An exposed tryptophan lying on a strand gives this site its character: a broad, greasy, aromatic surface with arginines on either side. The target is the zinc finger ZPR1-type domain-containing protein from Thermogymnomonas acidicola, and the binder is a nanobody, a single antibody domain of 112 residues. Every structure and every verdict on binding here comes from computation; nothing has been measured.

Target sequence: MNPDDELPADEETEIECPQCRTHLHFIRYTTRIAFEGEITIQTYYCPSCQYRHTDTIRKVDSRPKRTWISVRSSDDLRIIVYRSPEGKITIPEMGAEIEPGIASTGEITTIEGIMARIREHMWIAFRDYGESQAERDLDDILAGRVKPFTLVIDDPTGKSTIRSSRAVEVMLTDGP
Starting nanobody: EVQLVESGGGLVQAGGSLRLSCVASGISLKDRVLAWYRQPPGNERDWVATIAGDETNYADSVKGRFTVSRDNAKNTLYLQMNSLEPEDTATYYCWDQRYSIWGQGTLVTVSS

Computed backbone of the complex, before any changes:
């Protein structure tokens, strides 16, 4: 436990367990983690049966952000990326637009790791494009034969980052 | 309303040149990732060129012949197409990454 963390409290609530109708208990724990900042983990559990429901609540950064980089070589594939659960990925050169997953958590990965995940889920991301060239380009990239492409991450929480001095960050304003 | 409007297409002889324009309204093109795509008759949409900041990327089939550029003062994206070939015949679309929107397209026909 991080010494800066709020100590957990276990409280009986008036909410009835949906399985056995005993009052649920509530535990809340707040901590700080890298890249996500402060998070709160909340659990409702039944002391009489095995019912349990856990939520994670994240503090949202103040400003949406776009970050992007021109990937030019296989060395760039090792660049560290943090993608928050809300980060949308776009690669124009491959016609790829990847929406955030419904149940995804944030991830610390590399540009290579992102490309590998796109390749793994290719049939979803490229289904409507007729995608044999995109598949070949992606296989080439993962084999280290990199043609230049643009990786863009749009993140309404502002938390996603590309750890490179060549990355460009633009705060997304409310206006057009 | 956010809109992109392409223009400048037409009929041109092989070896000729055209400049396509994409005028944006409702958004500023400054600091955006923008691209041109094309759809040849009866075929799938193909990526042509991307501009992001000062960086540009081109499909191998157009590299050295096409140039993408942006004029922030006119809020316009351009595609300069030189040494046109019949295989460049397509409807050309500009695209804005942030909103994932397309223009209506402008037809380029290259005759032999």
């Amino acid at each position: 436990m991080n010494p800066d963390d709020e100590l957990p409290a276990d409280e009986e609530t008036e909410i009835e367990c949906p399985q056995c109708r005993t009052h649920l208990h509530f535990i809340r724990y707040t901590t700080r983690i890298a890249f996500e900042g402060e998070i709160t983990i909340q659990t409702y559990y039944c002391p009489s049966c095995q019912y349990r429901h856990t939520d994670t609540i994240r503090k949202v950064d103040s400003r949406p952000k776009r970050t992007w980089i021109s990937v030019r070589s296989s060395d760039d594939l090792r660049i560290i990326v943090y993608r928050s659960p809300e980060g949308k990925i776009t690669i124009p050169e491959m016609g790829a637009e990847i929406e955030p997953g419904i149940a995804s958590t944030g991830e610390i990965t590399t540009i290579e790791g992102i490309m590998a995940r796109i390749r793994e889920h290719m049939w979803i991301a490229f289904r409507d494009y007729g995608e044999s060239q995109a598949e070949r380009d992606l296989d080439d990239i993962l084999a280290g034969r990199v043609k230049p492409f643009t990786l863009v991450i749009d993140d309404p929480t502002g938390k996603s980052t590309i750890r490179s001095s060549r990355a460009v960050e633009v705060m997304l304003t409310d206006g057009p | 309303e956010v809109q992109l409007v392409e223009s400048g297409g037409g009929l041109v002889q092989a070896g000729g040149s055209l400049r396509l324009s994409c005028v944006a309204s409702g958004i500023s093109l400054k600091d955006r990732v923008l691209a041109w795509y094309r759809q040849p008759p009866g075929n799938e949409r193909d990526w042509v060129a991307t501009i992001a900041g000062d960086e540009t990327n081109y499909a191998d089939s157009v590299k050295g012949r096409f140039t993408v550029s942006r004029d922030n003062a006119k809020n316009t994206l351009y595609l300069q197409m030189n040494s046109l070939e019949p295989e460049d015949t397509a409807t050309y679309y500009c695209w804005d990454q942030r909103y994932s929107i397309w223009g209506q397209g402008t037809l380029v026909t290259v005759s032999s």

Residues are numbered sequentially along each chain. The tryptophan is the target's W68. Beside it on strands lie R66, S70, T90, V152 and D154, while R72, P92, E93, K147, P148 and P176 sit in loops. In the starting nanobody, V33 (CDR1) and A52 (CDR2) rest on W68. E55 (CDR2) forms a salt bridge with the target's R72, and framework D60 forms another with K147. W95 (CDR3) covers T90 and P92. Each mutant below is compared with the baseline, the best design so far, and its swaps are kept only if it is predicted to bind better.

The first mutant combines I27W and R98V. I27, in CDR1, has no steady contact with the target. R98, in CDR3, lies against the target's L172, and its side chain hydrogen-bonds to the backbone of T173. Binding is predicted to deteriorate sharply versus the baseline, which keeps I27 and R98. The model no longer places the nanobody reliably, so new contacts cannot be read. Valine cannot replace arginine's hydrogen bond, which may contribute, but the two swaps are not separated.

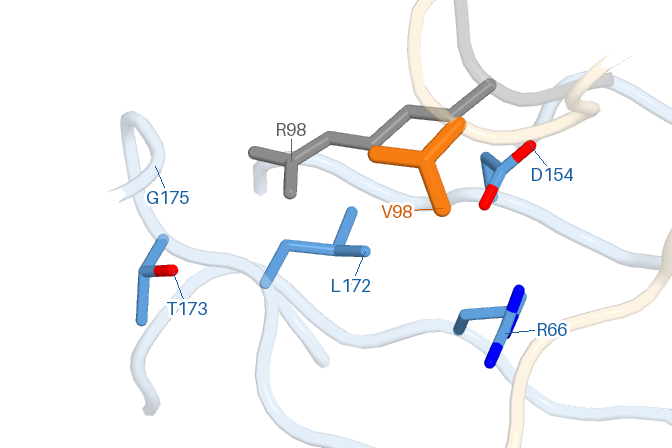
Close-up of R98V with the target's R66, D154, L172, T173 and G175; the old side chain is gray, the new one orange and the target's residues blue. In every panel, a dashed line is a polar contact in that particular model; the description keeps to bonds found in a majority of the models.

T56R changes a CDR2 threonine that only grazes the target's R72. Against the baseline, the T56R mutant is predicted to lose heavily on affinity, and T56 stays. No dependable placement emerges. A likely reason is charge: the swap brings a second arginine towards R72.

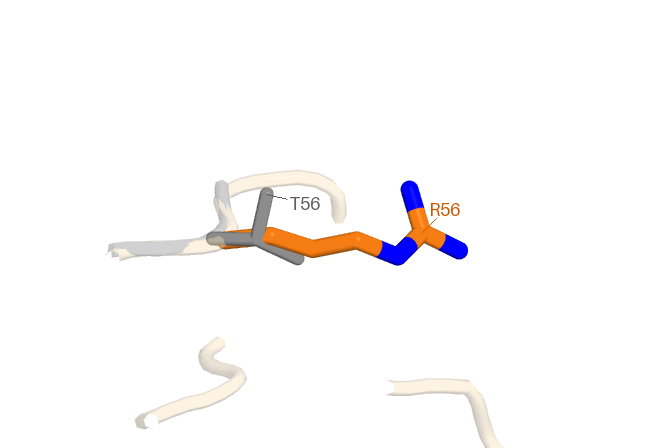
Close-up of T56R, laid onto the earlier design's pose, with no target residue near enough to be drawn.

D31Y acts in CDR1, where D31 hydrogen-bonds to the target's R66 through its own backbone and leans on V170. Binding to the target is what is examined for this mutant, and the predicted result is a large loss relative to the baseline, so D31 remains. The predicted interface is too uncertain to show what the tyrosine touches. The swap removes a negative charge close to R66 and adds bulk, and either could plausibly hurt.

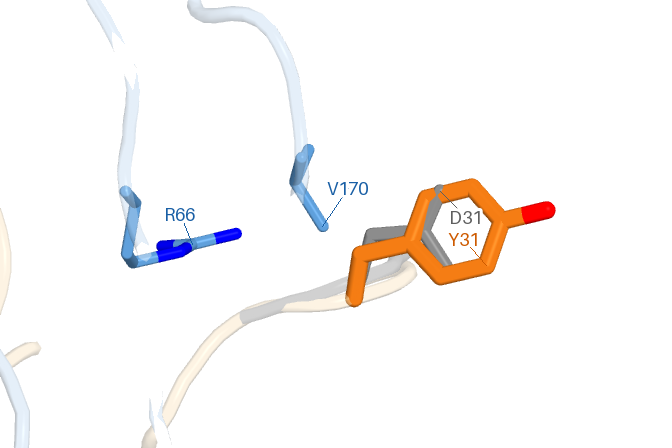
Close-up of D31Y, laid onto the earlier design's pose, with the target's R66 and V170.

V33I and R98Y come together in the next mutant. V33 sits against the target's W68 and V152; R98 still has its contacts with L172 and T173. Binding is predicted to improve over the baseline, and both swaps are carried forward. I33 keeps the contacts with W68 and V152, while Y98 reaches R66, D154 and L172. A larger greasy side chain and an aromatic ring probably both suit this surface, though the gain cannot be assigned to either swap.

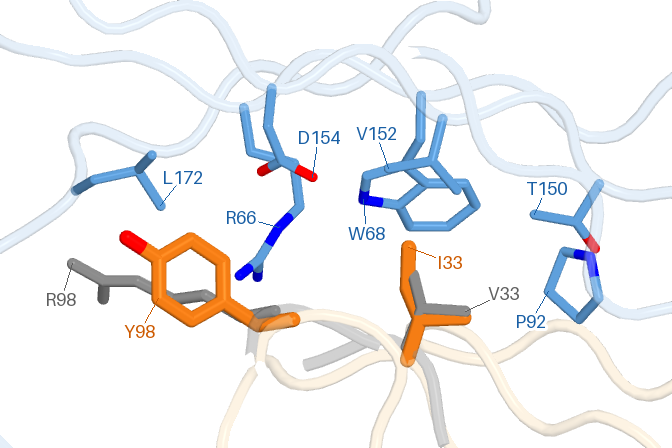
Close-up of V33I and R98Y with the target's R66, W68, P92, T150, V152, D154 and L172.

T50R replaces a CDR2 threonine that packs against the target's P92 and E93 and hydrogen-bonds to E93. Against the baseline, the T50R mutant is predicted to lose on affinity by a wide margin; T50 is retained. The nanobody's position becomes uncertain. Arginine's charge should be welcome near E93, so its size is the likelier problem.

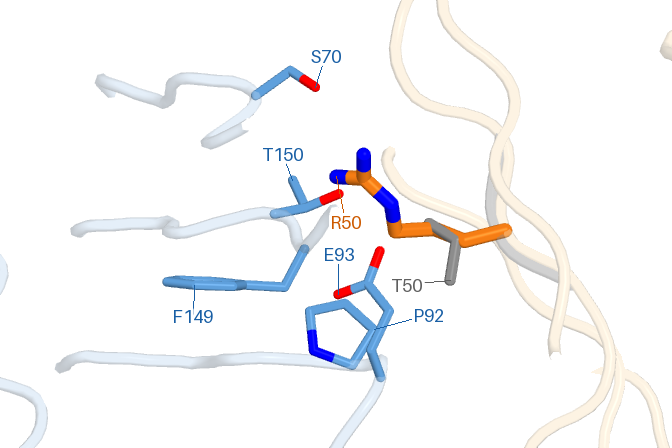
Close-up of T50R, laid onto the earlier design's pose, with the target's S70, P92, E93, F149 and T150.

G53F puts an aromatic ring where a CDR2 glycine makes only slight contact with the target's W68. Binding to the target is what is examined here, and the predicted result is a large loss relative to the baseline, which keeps G53. No trustworthy contacts replace the old one. The ring might have stacked on the tryptophan, but there is probably too little room for it.

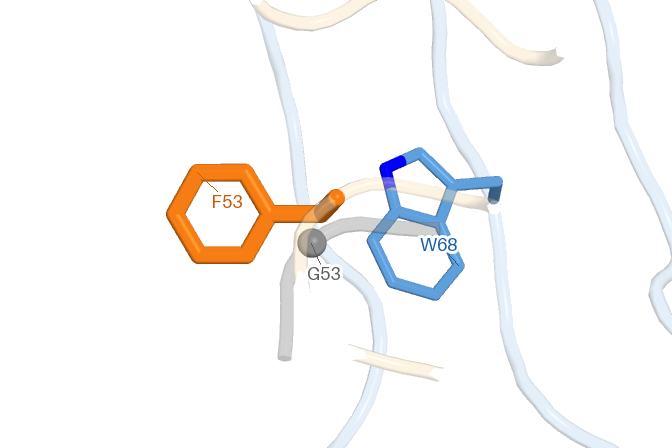
Close-up of G53F with the target's W68.

Q97L swaps a CDR3 glutamine that hydrogen-bonds to the target's T90 and D154 and also packs on T90 and V152. Binding is predicted to deteriorate greatly versus the baseline, and Q97 stays. The model cannot settle on an interface. Leucine is of similar size but cannot form hydrogen bonds through its side chain, which probably leaves polar partners unsatisfied.

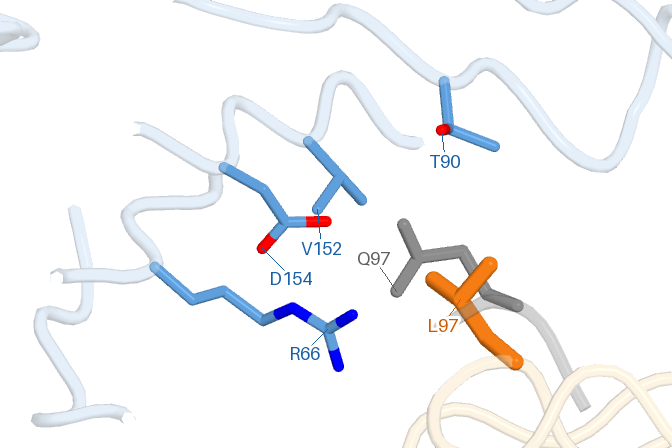
Close-up of Q97L with the target's R66, T90, V152 and D154.

T50S and G53S are made together in CDR2. T50 has its packing and hydrogen bond at the target's P92 and E93; G53 lies lightly near W68. Against the baseline, the double mutant is predicted to lose badly on affinity, so neither serine is kept. Its placement is unreliable. Serine retains threonine's hydroxyl but lacks its methyl group, which may weaken packing at position 50; the contribution of G53S remains unknown.

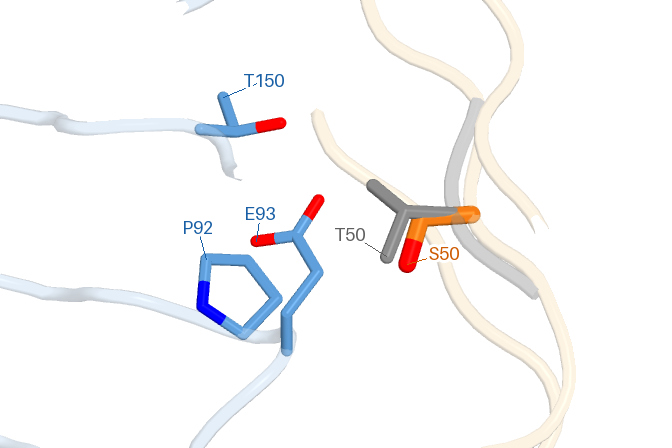
Close-up of T50S, laid onto the earlier design's pose, with the target's P92, E93 and T150.

I33L exchanges one greasy CDR1 side chain for another of equal size, at the point where I33 meets the target's W68 and V152. Binding to the target is what is examined for the I33L mutant, and the predicted result is a large loss relative to the baseline; I33 remains. No firm pose is recovered. Since size and polarity hardly change, the different branching of leucine is the likely culprit.

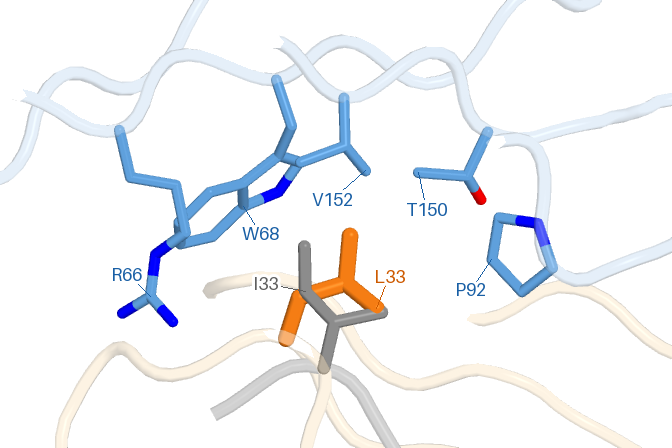
Close-up of I33L with the target's R66, W68, P92, T150 and V152.

Y98V shortens the CDR3 tyrosine that packs against the target's R66, D154 and L172. Binding is predicted to deteriorate markedly versus the baseline, which retains Y98. The new contacts cannot be trusted. Valine offers neither the broad ring nor any polar group, so it probably has little to give these mixed neighbors.

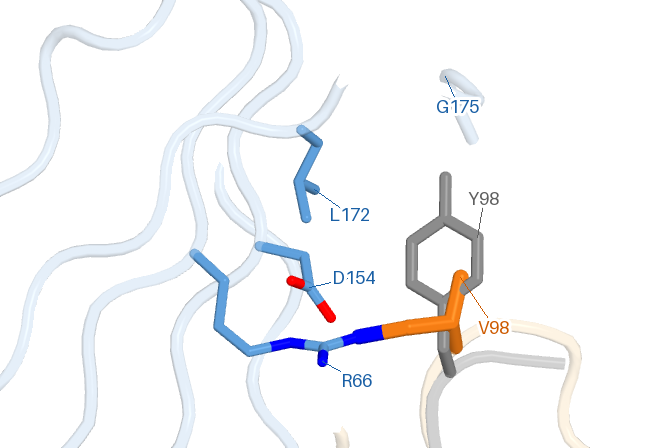
Close-up of Y98V with the target's R66, D154, L172 and G175.

D31Y returns, now paired with E55T. D31 makes its backbone hydrogen bond to the target's R66, and E55, in CDR2, packs on S70 and forms the salt bridge with R72. Against the baseline, the double mutant is predicted to lose substantially on affinity, and both original residues stay. The modelled interface is again unsettled. Threonine cannot supply the negative charge that pairs with R72, a plausible cost, but D31Y already fared poorly alone, so the share due to E55T is unclear.

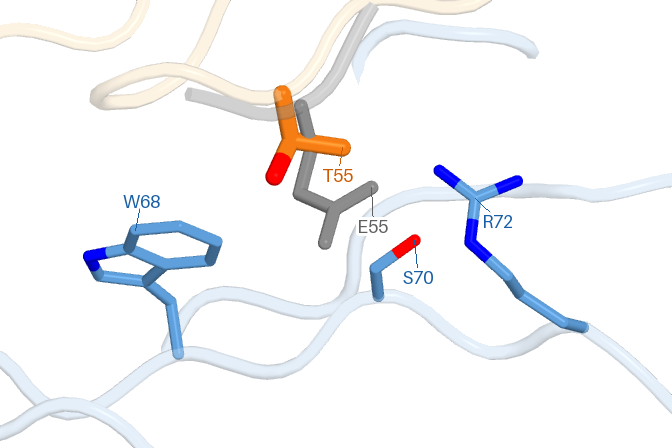
Close-up of E55T, laid onto the earlier design's pose, with the target's W68, S70 and R72.

N57S trims a CDR2 asparagine that hydrogen-bonds to the target's E93 and T150 and packs on P148. Binding to the target is what is examined, and the predicted result is a large loss relative to the baseline; N57 is kept. No clear interface replaces the old one. Serine is polar too, but probably too small to cover the same neighbors.

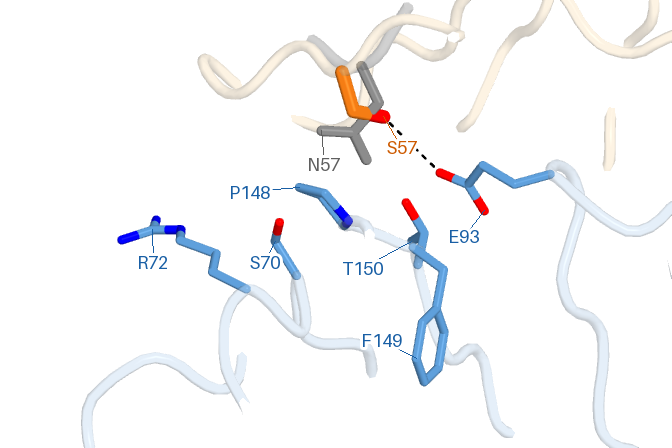
Close-up of N57S with the target's S70, R72, E93, P148, F149 and T150.

Y99R places a positive charge in CDR3, where Y99 only brushes the target's G175 and P176. Binding is predicted to deteriorate strongly versus the baseline, and Y99 stays. Yet the new contacts are visible: R99's side chain hydrogen-bonds to the backbone of G175 and P176, and the nanobody's T56 gains a backbone hydrogen bond to R72. These contacts do not explain the loss.

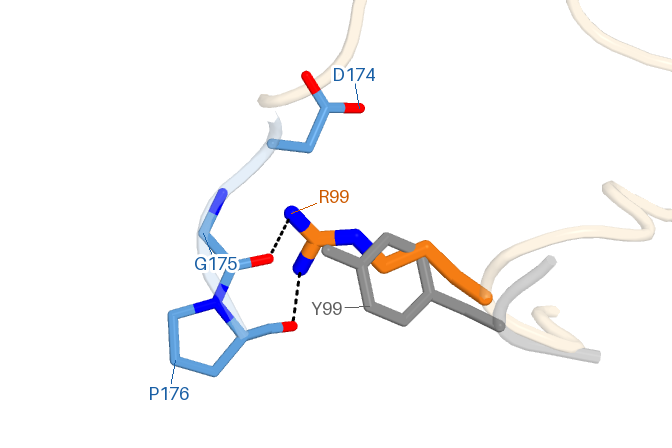
Close-up of Y99R with the target's D174, G175 and P176.

E55D and W95F form another pair. E55 packs on the target's S70 and bridges to R72; W95, in CDR3, lies over T90 and P92. Against the baseline, the double mutant is predicted to lose heavily on affinity, so E55 and W95 remain. Its pose is not dependable. Aspartate keeps the charge on a shorter arm, and phenylalanine covers less surface than tryptophan; either change could contribute, and the two cannot be separated.

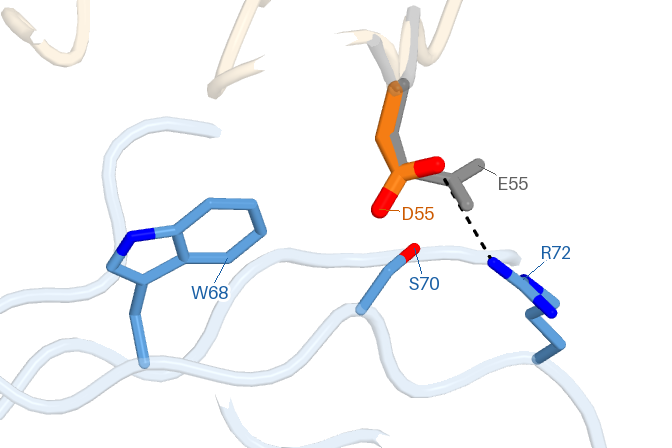
Close-up of E55D with the target's W68, S70 and R72.

Y98S replaces the tyrosine that packs on the target's R66, D154 and L172 with a far smaller polar residue. Binding to the target is what is examined for the Y98S mutant, and the predicted result is a gain over the baseline, so S98 is carried forward. S98 hydrogen-bonds to R66 and to the backbone of P176, and packs on P176. Compact polarity probably compensates here for the lost ring.

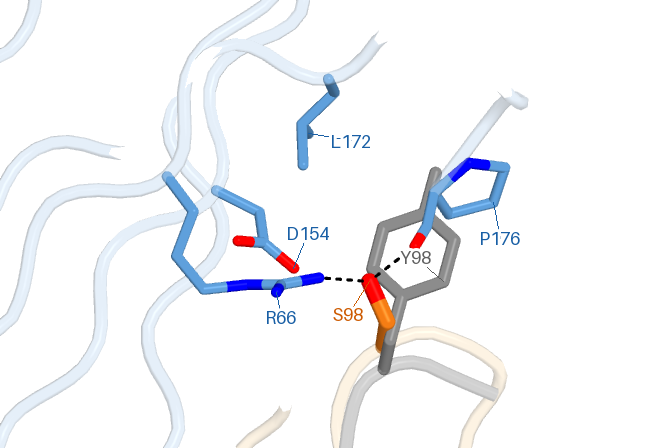
Close-up of Y98S with the target's R66, D154, L172 and P176.

N57F brings an aromatic ring to the position where N57 hydrogen-bonds to the target's R72 and E93 and packs on E93 and P148. Binding is predicted to deteriorate severely versus the baseline, which keeps N57. No reliable contacts can be described. Phenylalanine is bulkier and cannot hydrogen-bond through its side chain, a likely handicap beside charged residues.

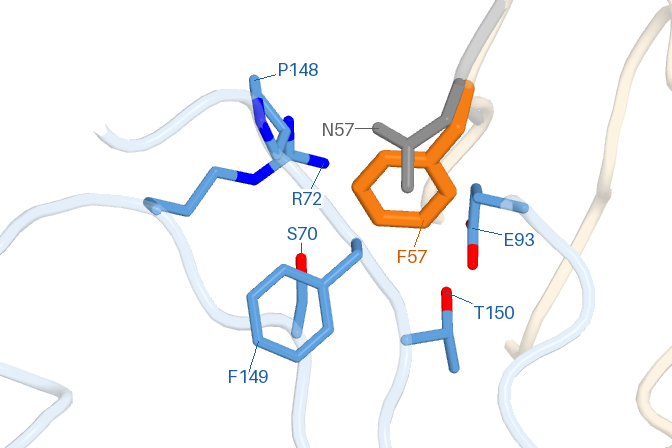
Close-up of N57F, laid onto the earlier design's pose, with the target's S70, R72, E93, P148, F149 and T150.

A52V enlarges the small CDR2 residue resting on the target's W68. Against the baseline, the A52V mutant is predicted to lose on affinity by a large margin, and A52 stays. The model finds no secure placement. The added bulk probably crowds the close approach to the tryptophan.

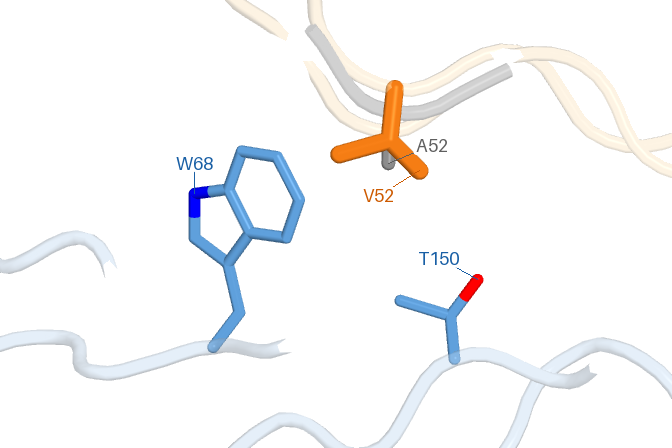
Close-up of A52V with the target's W68 and T150.

The best design overall is therefore the baseline carrying I33 and S98, predicted to bind far better than the starting nanobody.

Final nanobody: EVQLVESGGGLVQAGGSLRLSCVASGISLKDRILAWYRQPPGNERDWVATIAGDETNYADSVKGRFTVSRDNAKNTLYLQMNSLEPEDTATYYCWDQSYSIWGQGTLVTVSS

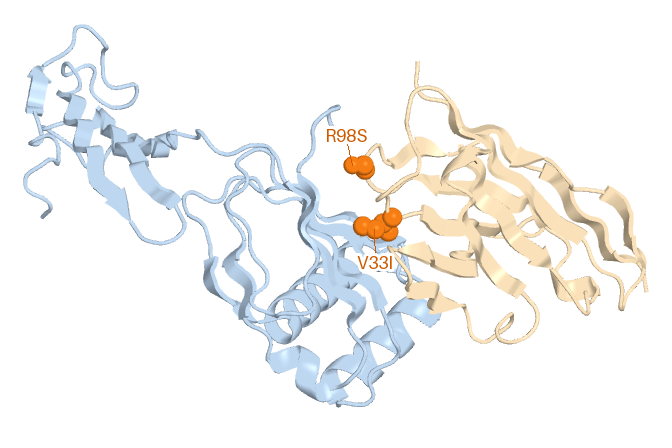
The whole final complex, with the target in pale blue, the nanobody in pale orange and the side chains that differ from the start as orange spheres.

The predictions favor a binder that fits closely around the target's W68 and keeps its polar partners matched. Position 33 wants a greasy side chain branched like valine or isoleucine; leucine fails there, and isoleucine's advantage over valine was seen only alongside R98Y. Position 52 wants alanine rather than valine, and position 53 does poorly with phenylalanine. At position 98, serine is favored over tyrosine and valine is disfavored, so a small side chain helps only if it is also polar.

Around the tryptophan, Q97 and N57 appear to need both their size and their hydrogen bonding. T50 suits the corner by P92 and E93 better than arginine does; serine there is doubtful, having been tested only with G53S. Keeping E55 opposite R72 and W95 over T90 and P92 is sensible, though neither was tested alone. D31 is best left in place, and added arginine is best avoided at positions 50, 56 and 99, even where it finds new hydrogen bonds.